Substitutions in a minibinder against a Hint domain protein

The target is a Hedgehog/Intein (Hint) domain-containing protein from Roseobacteraceae, possibly a single domain of it. The site combines helices, loops and a little strand, and presents hydrophobic side chains alongside charged ones.

Target sequence: MTQIMSRVAQGQPLRVTLPLCRSGLGLGTNVMTADGAIPVEFLTPGDRIVTRDAGLIDLTDIAVRTVPMGDLVRIRPSVLDEVGDGRDLVISARQKVLIRDWRAQAMFGKPAVLVEARKMADGAYFTHLTGAAPMRLFQLTLKGGTHLMQIAGGMVVTSVKTPKKVTVSKG

The binder has 77 residues and three helices, and its starting sequence is: SDPLLEEFIKNFLKYGEPKLVKVLKENIPKVREFFKEAKKALEKAAKESGLSAEEVAEDLGIVLYKFIVELYKLENQ

Predicted structure:
Amino acid sequence: MTQIMSRVAQGQPLRVTLPLCRSGLGLGTNVMTADGAIPVEFLTPGDRIVTRDAGLIDLTDIAVRTVPMGDLVRIRPSVLDEVGDGRDLVISARQKVLIRDWRAQAMFGKPAVLVEARKMADGAYFTHLTGAAPMRLFQLTLKGGTHLMQIAGGMVVTSVKTPKKVTVSKG
Amino acid sequence: SDPLLEEFIKNFLKYGEPKLVKVLKENIPKVREFFKEAKKALEKAAKESGLSAEEVAEDLGIVLYKFIVELYKLENQ
Repeated sequence: MTQIMSRVAQGQPLRVTLPLCRSGLGLGTNVMTADGAIPVEFLTPGDRIVTRDAGLIDLTDIAVRTVPMGDLVRIRPSVLDEVGDGRDLVISARQKVLIRDWRAQAMFGKPAVLVEARKMADGAYFTHLTGAAPMRLFQLTLKGGTHLMQIAGGMVVTSVKTPKKVTVSKG
Repeated sequence: SDPLLEEFIKNFLKYGEPKLVKVLKENIPKVREFFKEAKKALEKAAKESGLSAEEVAEDLGIVLYKFIVELYKLENQ
């Protein structure tokens, strides 16, 4: 019991120094656009991003940040990912992702939940990375505030958070 | 019996991955004991760190899931 509680408590809010970068997509992340899946590093302002909440929304800005690898979570995509070359998705540990599979109901009693990727780290599907190696994150700002961006392979992530998008959801 | 724990167990048994569901069923007393300690710790941390009740409930679901995964790993060593 005590040993297992110590393992589970690791990385939980109880002893948290949170990464500063609240969002960001790693190199090679395929974002769904009006022109199909485009790796995040090739997006340009004016591209139209597929969103789950609002259809096609203009990309207005892209910021690139360098963070240590320890600020990242790796996500193993479904084997049904048609575009997959076997590479995992890498994002900021604080990036909010939409959980819509069995875990949403089993863990939260809801059909879908937005949570930071770090909270999902289980060493199987979501893995918190370690180390100081510098990694680039791409932060996407969409027109009109925060939206739910569609990633190839079925993942849904939020665009850059704005202060006005923190609202109580009725689930 | 805590309503949050009972709801978690109900949903996990219904929707959870079969191998983890088996582990949960085999370890109900340990899960109940873990929940009591986890809730106490998270509520204390929430008061000190300003977490909302919703954030505490989310964190409880997460740590319960991770506890079940750790039990599964120990069974399959």

Nothing here has been tested at the bench: all structures and effects on binding are computed. At the start, binder helix 1 meets target Q105 and A106, helix 2 lies against the target's N-terminal region, and helix 3 spans that region and target W102, M107, F108 and K119. Each design is built on, and compared with, the best one so far, called the working design. Substitutions are always in the binder.

1. A41->L in helix 2 and D59->N in helix 3 are together predicted to be tolerated. A41 has no steady target contact, whereas leucine grazes target M5. The neutral asparagine gives up the salt bridge from D59 to target K119 and only brushes target Q12 and P13. That bridge may be dispensable, although the substitutions could offset each other. Neither is kept.

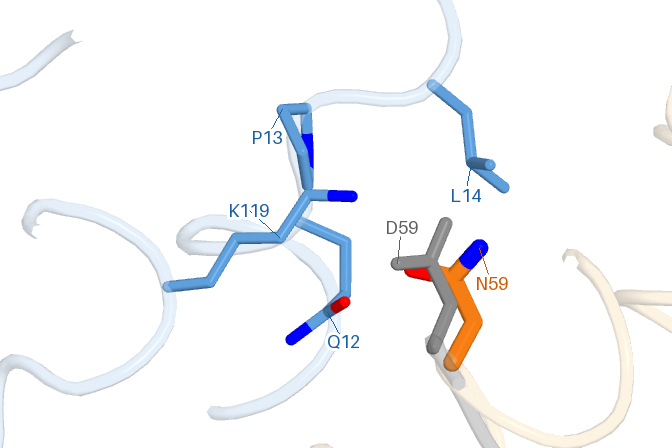
D59->N beside target Q12, P13, L14 and K119, with the old side chain in gray, the new one in orange and target residues in blue. In every panel, a dashed line is a polar contact in that particular model; some don't hold up in repeat predictions, and the text doesn't count them.

2. L51->V, in the loop between helices 2 and 3, is predicted to be neutral. Neither side chain holds a contact with the target here. A salt bridge appears between binder E55 and target K119 without evident benefit, and the starting sequence remains the working design.

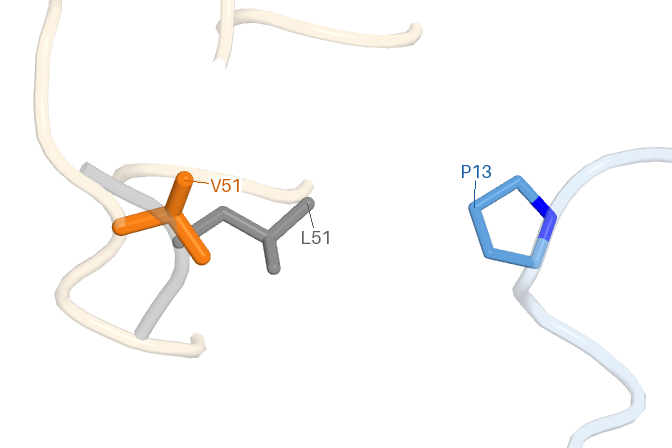
L51->V near target P13.

3. E17->P, in the loop after helix 1, is predicted to stabilize the complex. Proline rests on target W102 as glutamate does, while binder V63 loses its contact with target Q12. An uncharged ring plausibly suits the tryptophan better than a carboxylate, and it may also stiffen the loop. P17 enters the working design.

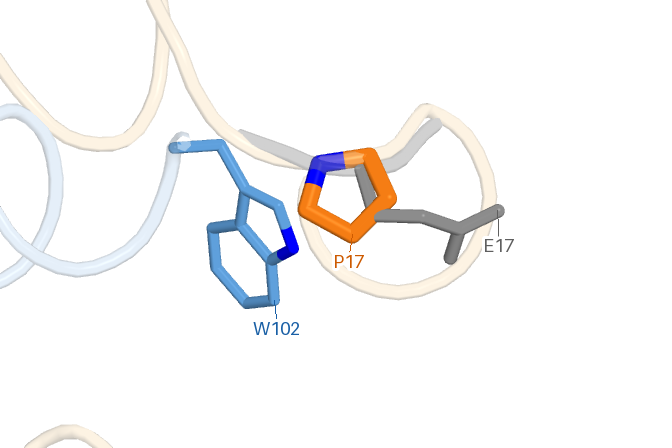
E17->P at target W102, with the old binder laid onto the new pose.

4. F8->M in helix 1 is predicted to be damaging. Phenylalanine lies against target M107, but methionine only skims target A106. The binder shifts, and its Y15 leaves target A106, although its Y65 and E70 reach target D122 and I4, respectively. The rigid ring probably seats helix 1 better than a flexible chain can, and F8 stays.

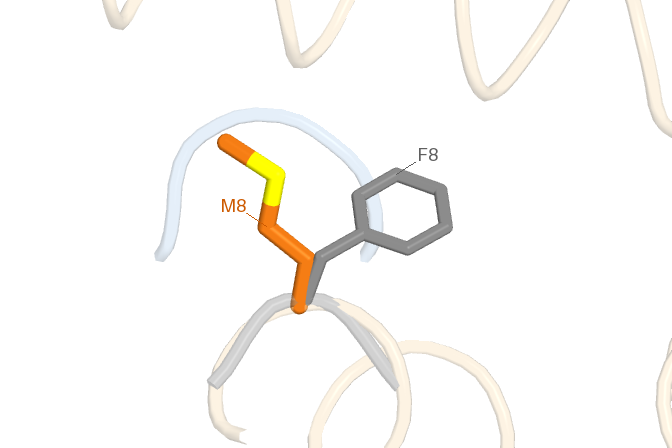
F8->M, with the old binder laid onto the new pose and no target residue near enough to draw.

5. Combining L51->D in the loop with V63->N in helix 3 is predicted to destabilize the complex. Position 51 stays clear of the target, and position 63 goes from no steady contact to a faint one with target V8. The binder moves, and its Y15 again loses target A106. Replacing hydrophobic side chains with polar ones may disturb local packing, but neither substitution is isolated. Both are dropped.

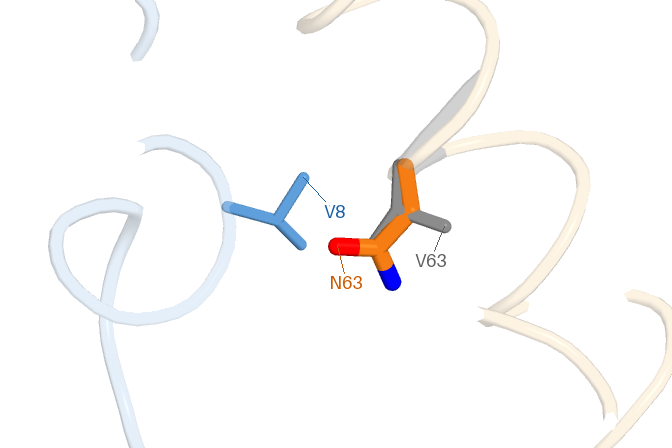
V63->N near target V8, with the old binder superimposed on the new pose.

6. E48->D in helix 2 is predicted to be tolerated. The side chain shortens but keeps its charge, and neither form engages the target. Binder E70 gains a contact with target I4, to no clear effect, so the working design is unchanged.

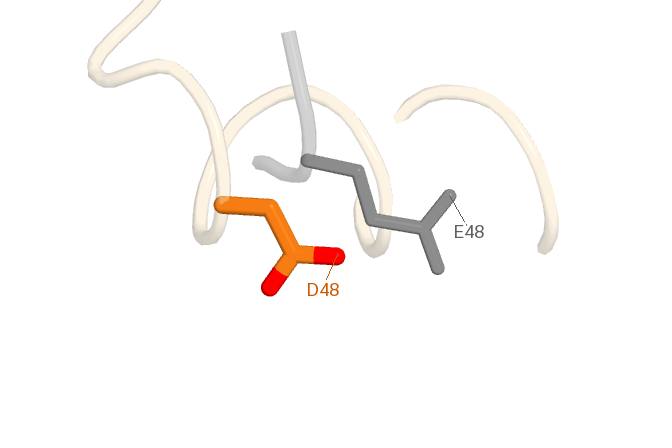
E48->D, with no target residue close enough to show.

7. Y65->W in helix 3 is predicted to be severely damaging. Tyrosine sits against target W102 and M107, whereas the tryptophan design cannot be placed reliably on the target, leaving its contacts unknown. The larger ring may simply not fit there. Y65 is retained.

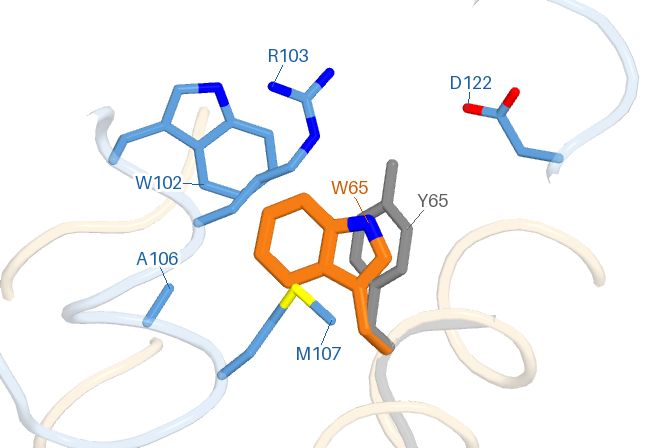
Y65->W laid onto the earlier design's pose, among target W102, R103, A106, M107 and D122.

8. G61->R in helix 3 is predicted to be advantageous. Glycine hardly reaches target M107, while arginine lies along target M107 and F108 and hydrogen-bonds to the M107 backbone. Its long chain appears to fill unused space, with a donor at the tip. Nearby, binder E58 trades target F108 for a salt bridge with target K119, and binder I62 loses target M107. Binder V63 and E70 pick up target V8 and I4, respectively. R61 is carried forward.

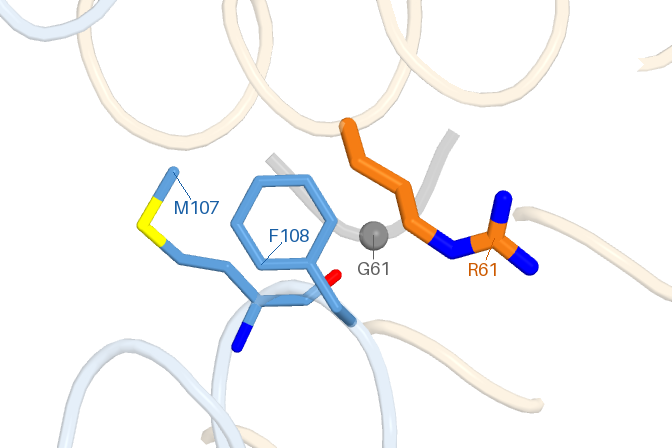
G61->R with target M107 and F108.

9. With F12->R in helix 1, the complex is predicted to be strongly destabilized. The phenyl ring contacts target W102 and A106, and with arginine no dependable binding arrangement emerges. A charge is probably ill suited to this nonpolar patch, though there are no reliable new contacts to confirm it. The design is set aside.

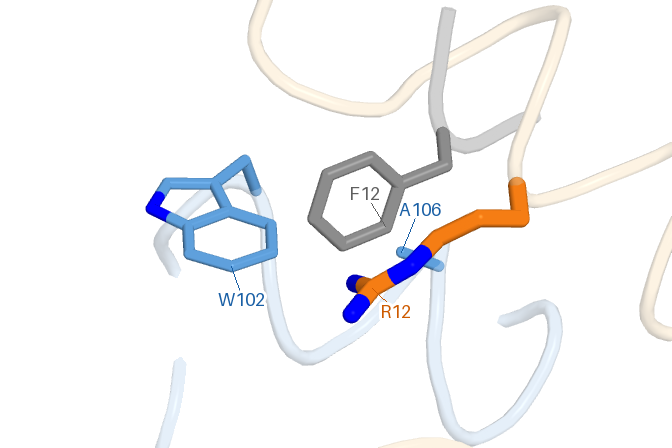
F12->R with target W102 and A106.

10. F67->L in helix 3 is predicted to make little difference. Packing against target M1 gives way to glancing contacts with target M1 and I4, which suggests that little depends on an aromatic ring here. The working design keeps F67.

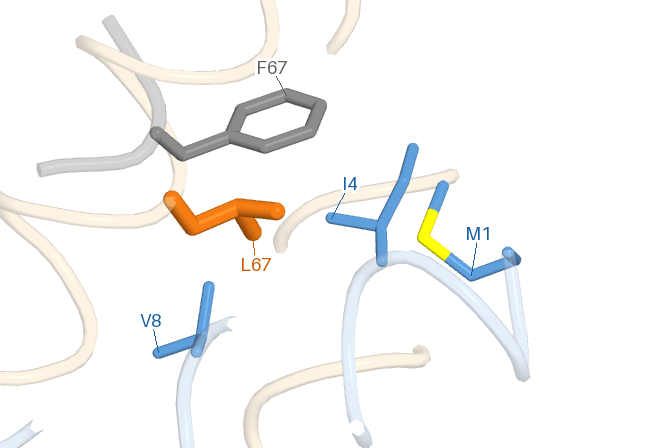
F67->L near target M1, I4 and V8.

11. N11->T in helix 1 is predicted to be highly damaging. Both residues touch target A106, but the neighbors change: binder F8 loses target M107, and binder F12 and Y15 lose target A106. New contacts from binder I62 to target M107 and binder Y65 to target R103 do not compensate. Threonine branches close to the backbone and may distort this face of the helix. N11 stays.

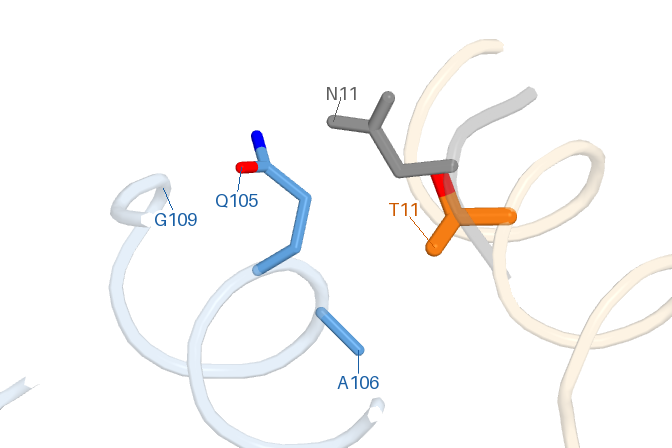
N11->T beside target Q105, A106 and G109.

12. A38->I in helix 2, paired with Y65->L in helix 3, is predicted to destabilize the complex. Isoleucine adds a marginal contact with target M5, where alanine has none. Leucine still meets target W102 and M107 but lacks the packing and hydrogen bond that Y65 now makes with target D122. Among other rearrangements, binder I62 loses target F108 and binder K66 loses its bond to the target K119 backbone. The missing tyrosine is a plausible cause, though A38->I may contribute. Neither is adopted.

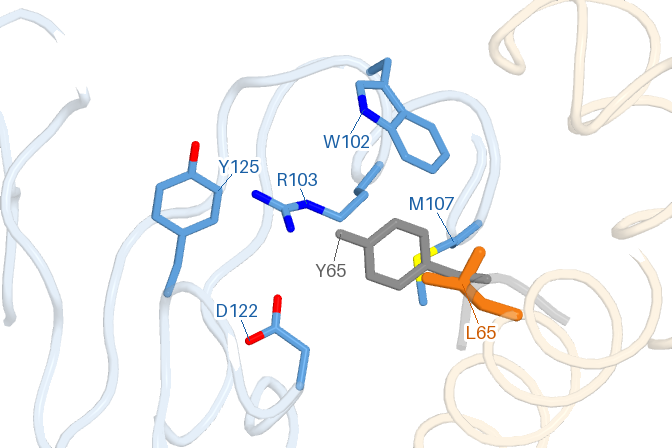
Y65->L among target W102, R103, M107, D122 and Y125.

13. I62->N and V63->I, adjacent in helix 3, are predicted to be severely damaging as a pair. I62 lies against target F108 and K119; asparagine keeps K119 and bonds to its backbone but leaves F108. Isoleucine at 63 meets target V8 more loosely than valine does. Binder K66 also loses its hydrogen bonding to the backbone of target K119 and A121, while binder D59 gains a salt bridge with target R118. The new polar contacts seem a poor exchange for hydrophobic packing, and the pair is discarded.

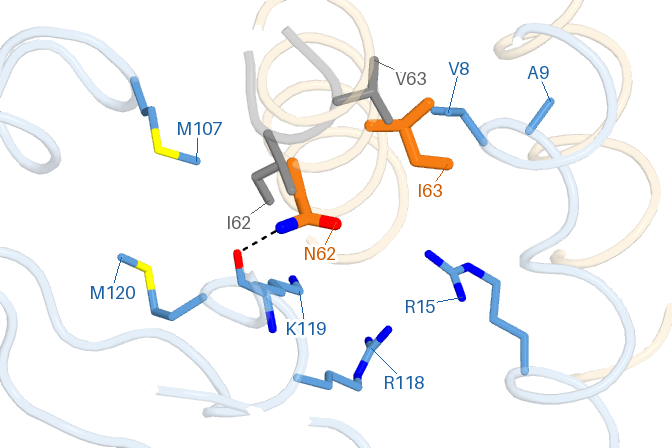
I62->N and V63->I with target residues including V8, M107, R118 and K119.

14. F12->H in helix 1 is predicted to destabilize the complex greatly. Histidine retains target A106 but not W102. Binder R61 and K66 lose their hydrogen bonds to the backbone of target M107 and K119, respectively, although binder Y65 gains one to target R103. Together with the arginine result, this suggests that position 12 needs a hydrophobic side chain and that a smaller, polar ring is insufficient. F12 remains.

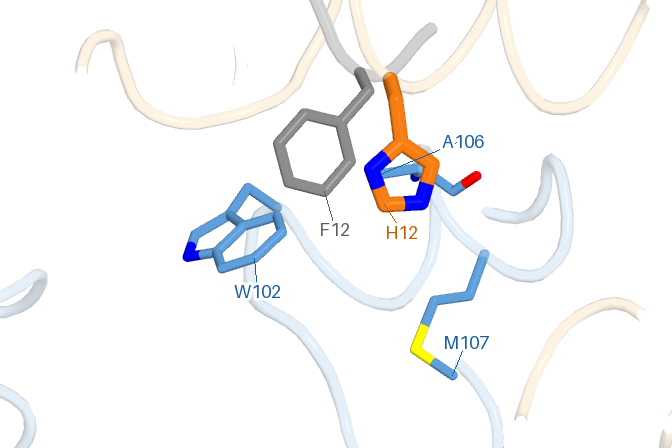
F12->H beside target W102, A106 and M107.

15. K66->I and V69->M in helix 3 are jointly predicted to be advantageous. Lysine's hydrogen bonds to the backbone of target K119 and A121 give way to isoleucine packing against target D122. Valine only grazes D122, whereas methionine extends across target D122, A124 and Y125. Elsewhere, binder P17 reaches target L80, binder K19 forms a salt bridge with target D81, and binder E70 leaves target I4. Broader packing probably outweighs the lost hydrogen bonds, though the share of each substitution is unknown. Both join the working design.

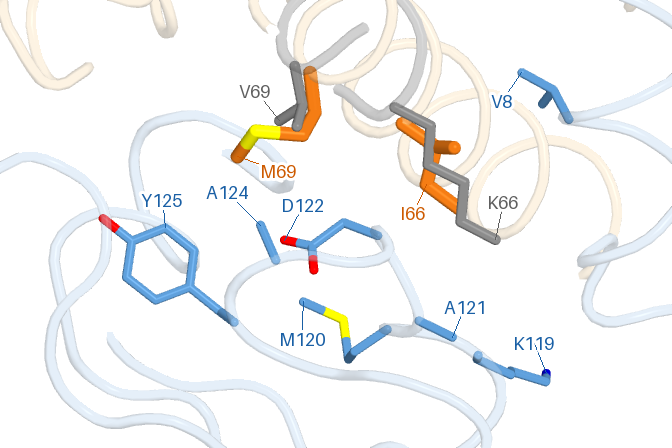
K66->I and V69->M with target residues including K119, A121, D122, A124 and Y125.

16. F67->W in helix 3 is predicted to be tolerated. Phenylalanine now contacts target M1 and I4, and tryptophan keeps only I4. As leucine is also neutral, this position appears to accept hydrophobic side chains of quite different sizes. The substitution is not carried forward.

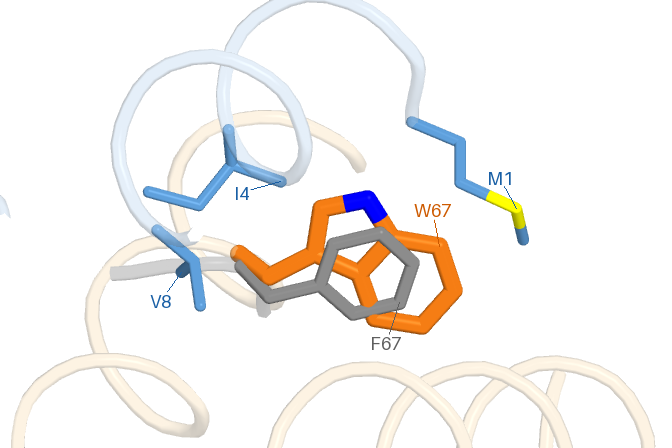
F67->W near target M1, I4 and V8.

17. Y72->P with K73->I, late in helix 3, is predicted to destabilize the complex sharply. Y72 rests on target L80 and K73 hydrogen-bonds to the backbone of target D122, but neither replacement holds a target contact. Binder P17 and L20 also lose target L80, and the bridge from binder K19 to target D81 breaks. Proline may disrupt the helix, although its effect cannot be separated from the loss of lysine. The working design stands.

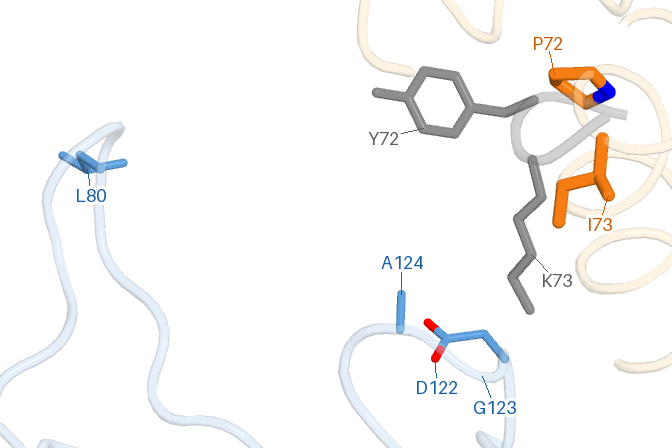
Y72->P and K73->I near target L80, D122, G123 and A124.

18. L20->M in helix 2 and I62->Q in helix 3 are together predicted to be damaging. Leucine touches target L80 and W102, methionine only W102, and neighboring binder K19 loses its bridge to target D81. Glutamine keeps target K119 and bonds to the backbone of target R118 and A121, but gives up isoleucine's packing with target M107 and F108. This resembles the exchange in design 13, though again a second substitution may share responsibility. Neither is kept.

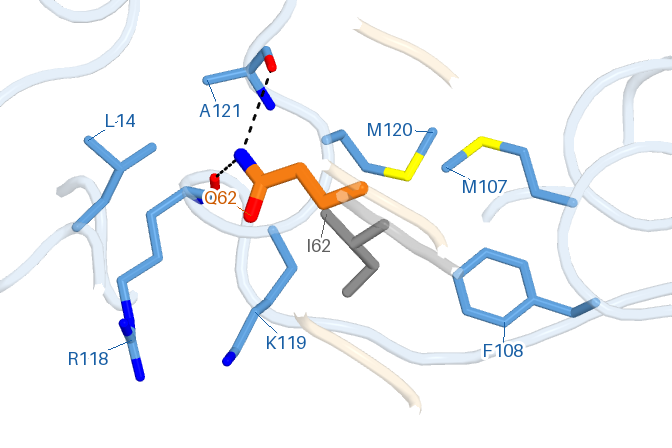
I62->Q with target residues including M107, F108, R118, K119 and A121.

The best design overall is design 15, which carries E17->P, G61->R, K66->I and V69->M. Its complex is predicted to be far more favorable than the starting one, and its interface is modelled with confidence.

Final sequence: SDPLLEEFIKNFLKYGPPKLVKVLKENIPKVREFFKEAKKALEKAAKESGLSAEEVAEDLRIVLYIFIMELYKLENQ

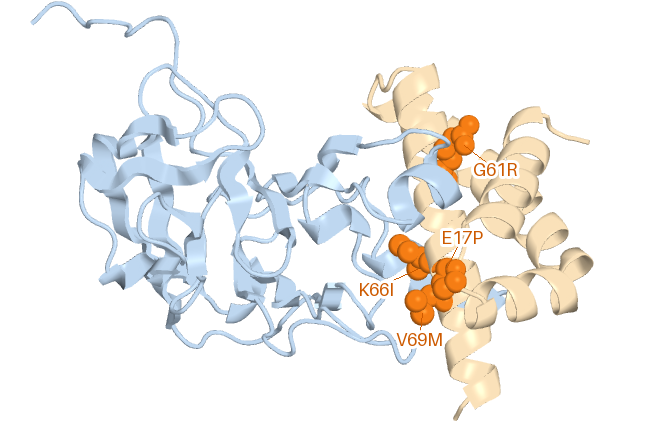
The final complex, with the target in pale blue, the binder in pale orange and the side chains that differ from the start as orange spheres.

The predictions favor a binder that covers target W102, A106, M107 and F108 with closely fitting, largely hydrophobic side chains. On the binder, that means phenylalanine at 8 and 12, tyrosine at 65, where it also hydrogen-bonds to target D122, and probably isoleucine at 62. Asparagine is preferred to threonine at 11, proline suits 17, and arginine at 61 supplies packing together with a backbone hydrogen bond.

Around this core, paired substitutions favor hydrophobic I66 and M69 against the target loop from D122 to Y125. They also support keeping binder L20 and Y72 on target L80, binder K19 opposite target D81, and binder K73 at the target D122 backbone. Binder positions 48, 51 and 67 accept the conservative changes tried, without predicted gain. The predictions argue against polar or charged residues at 12, a larger ring at 65 and, less certainly, proline within helix 3 or hydrogen bonds at 62 that come at the cost of hydrophobic packing.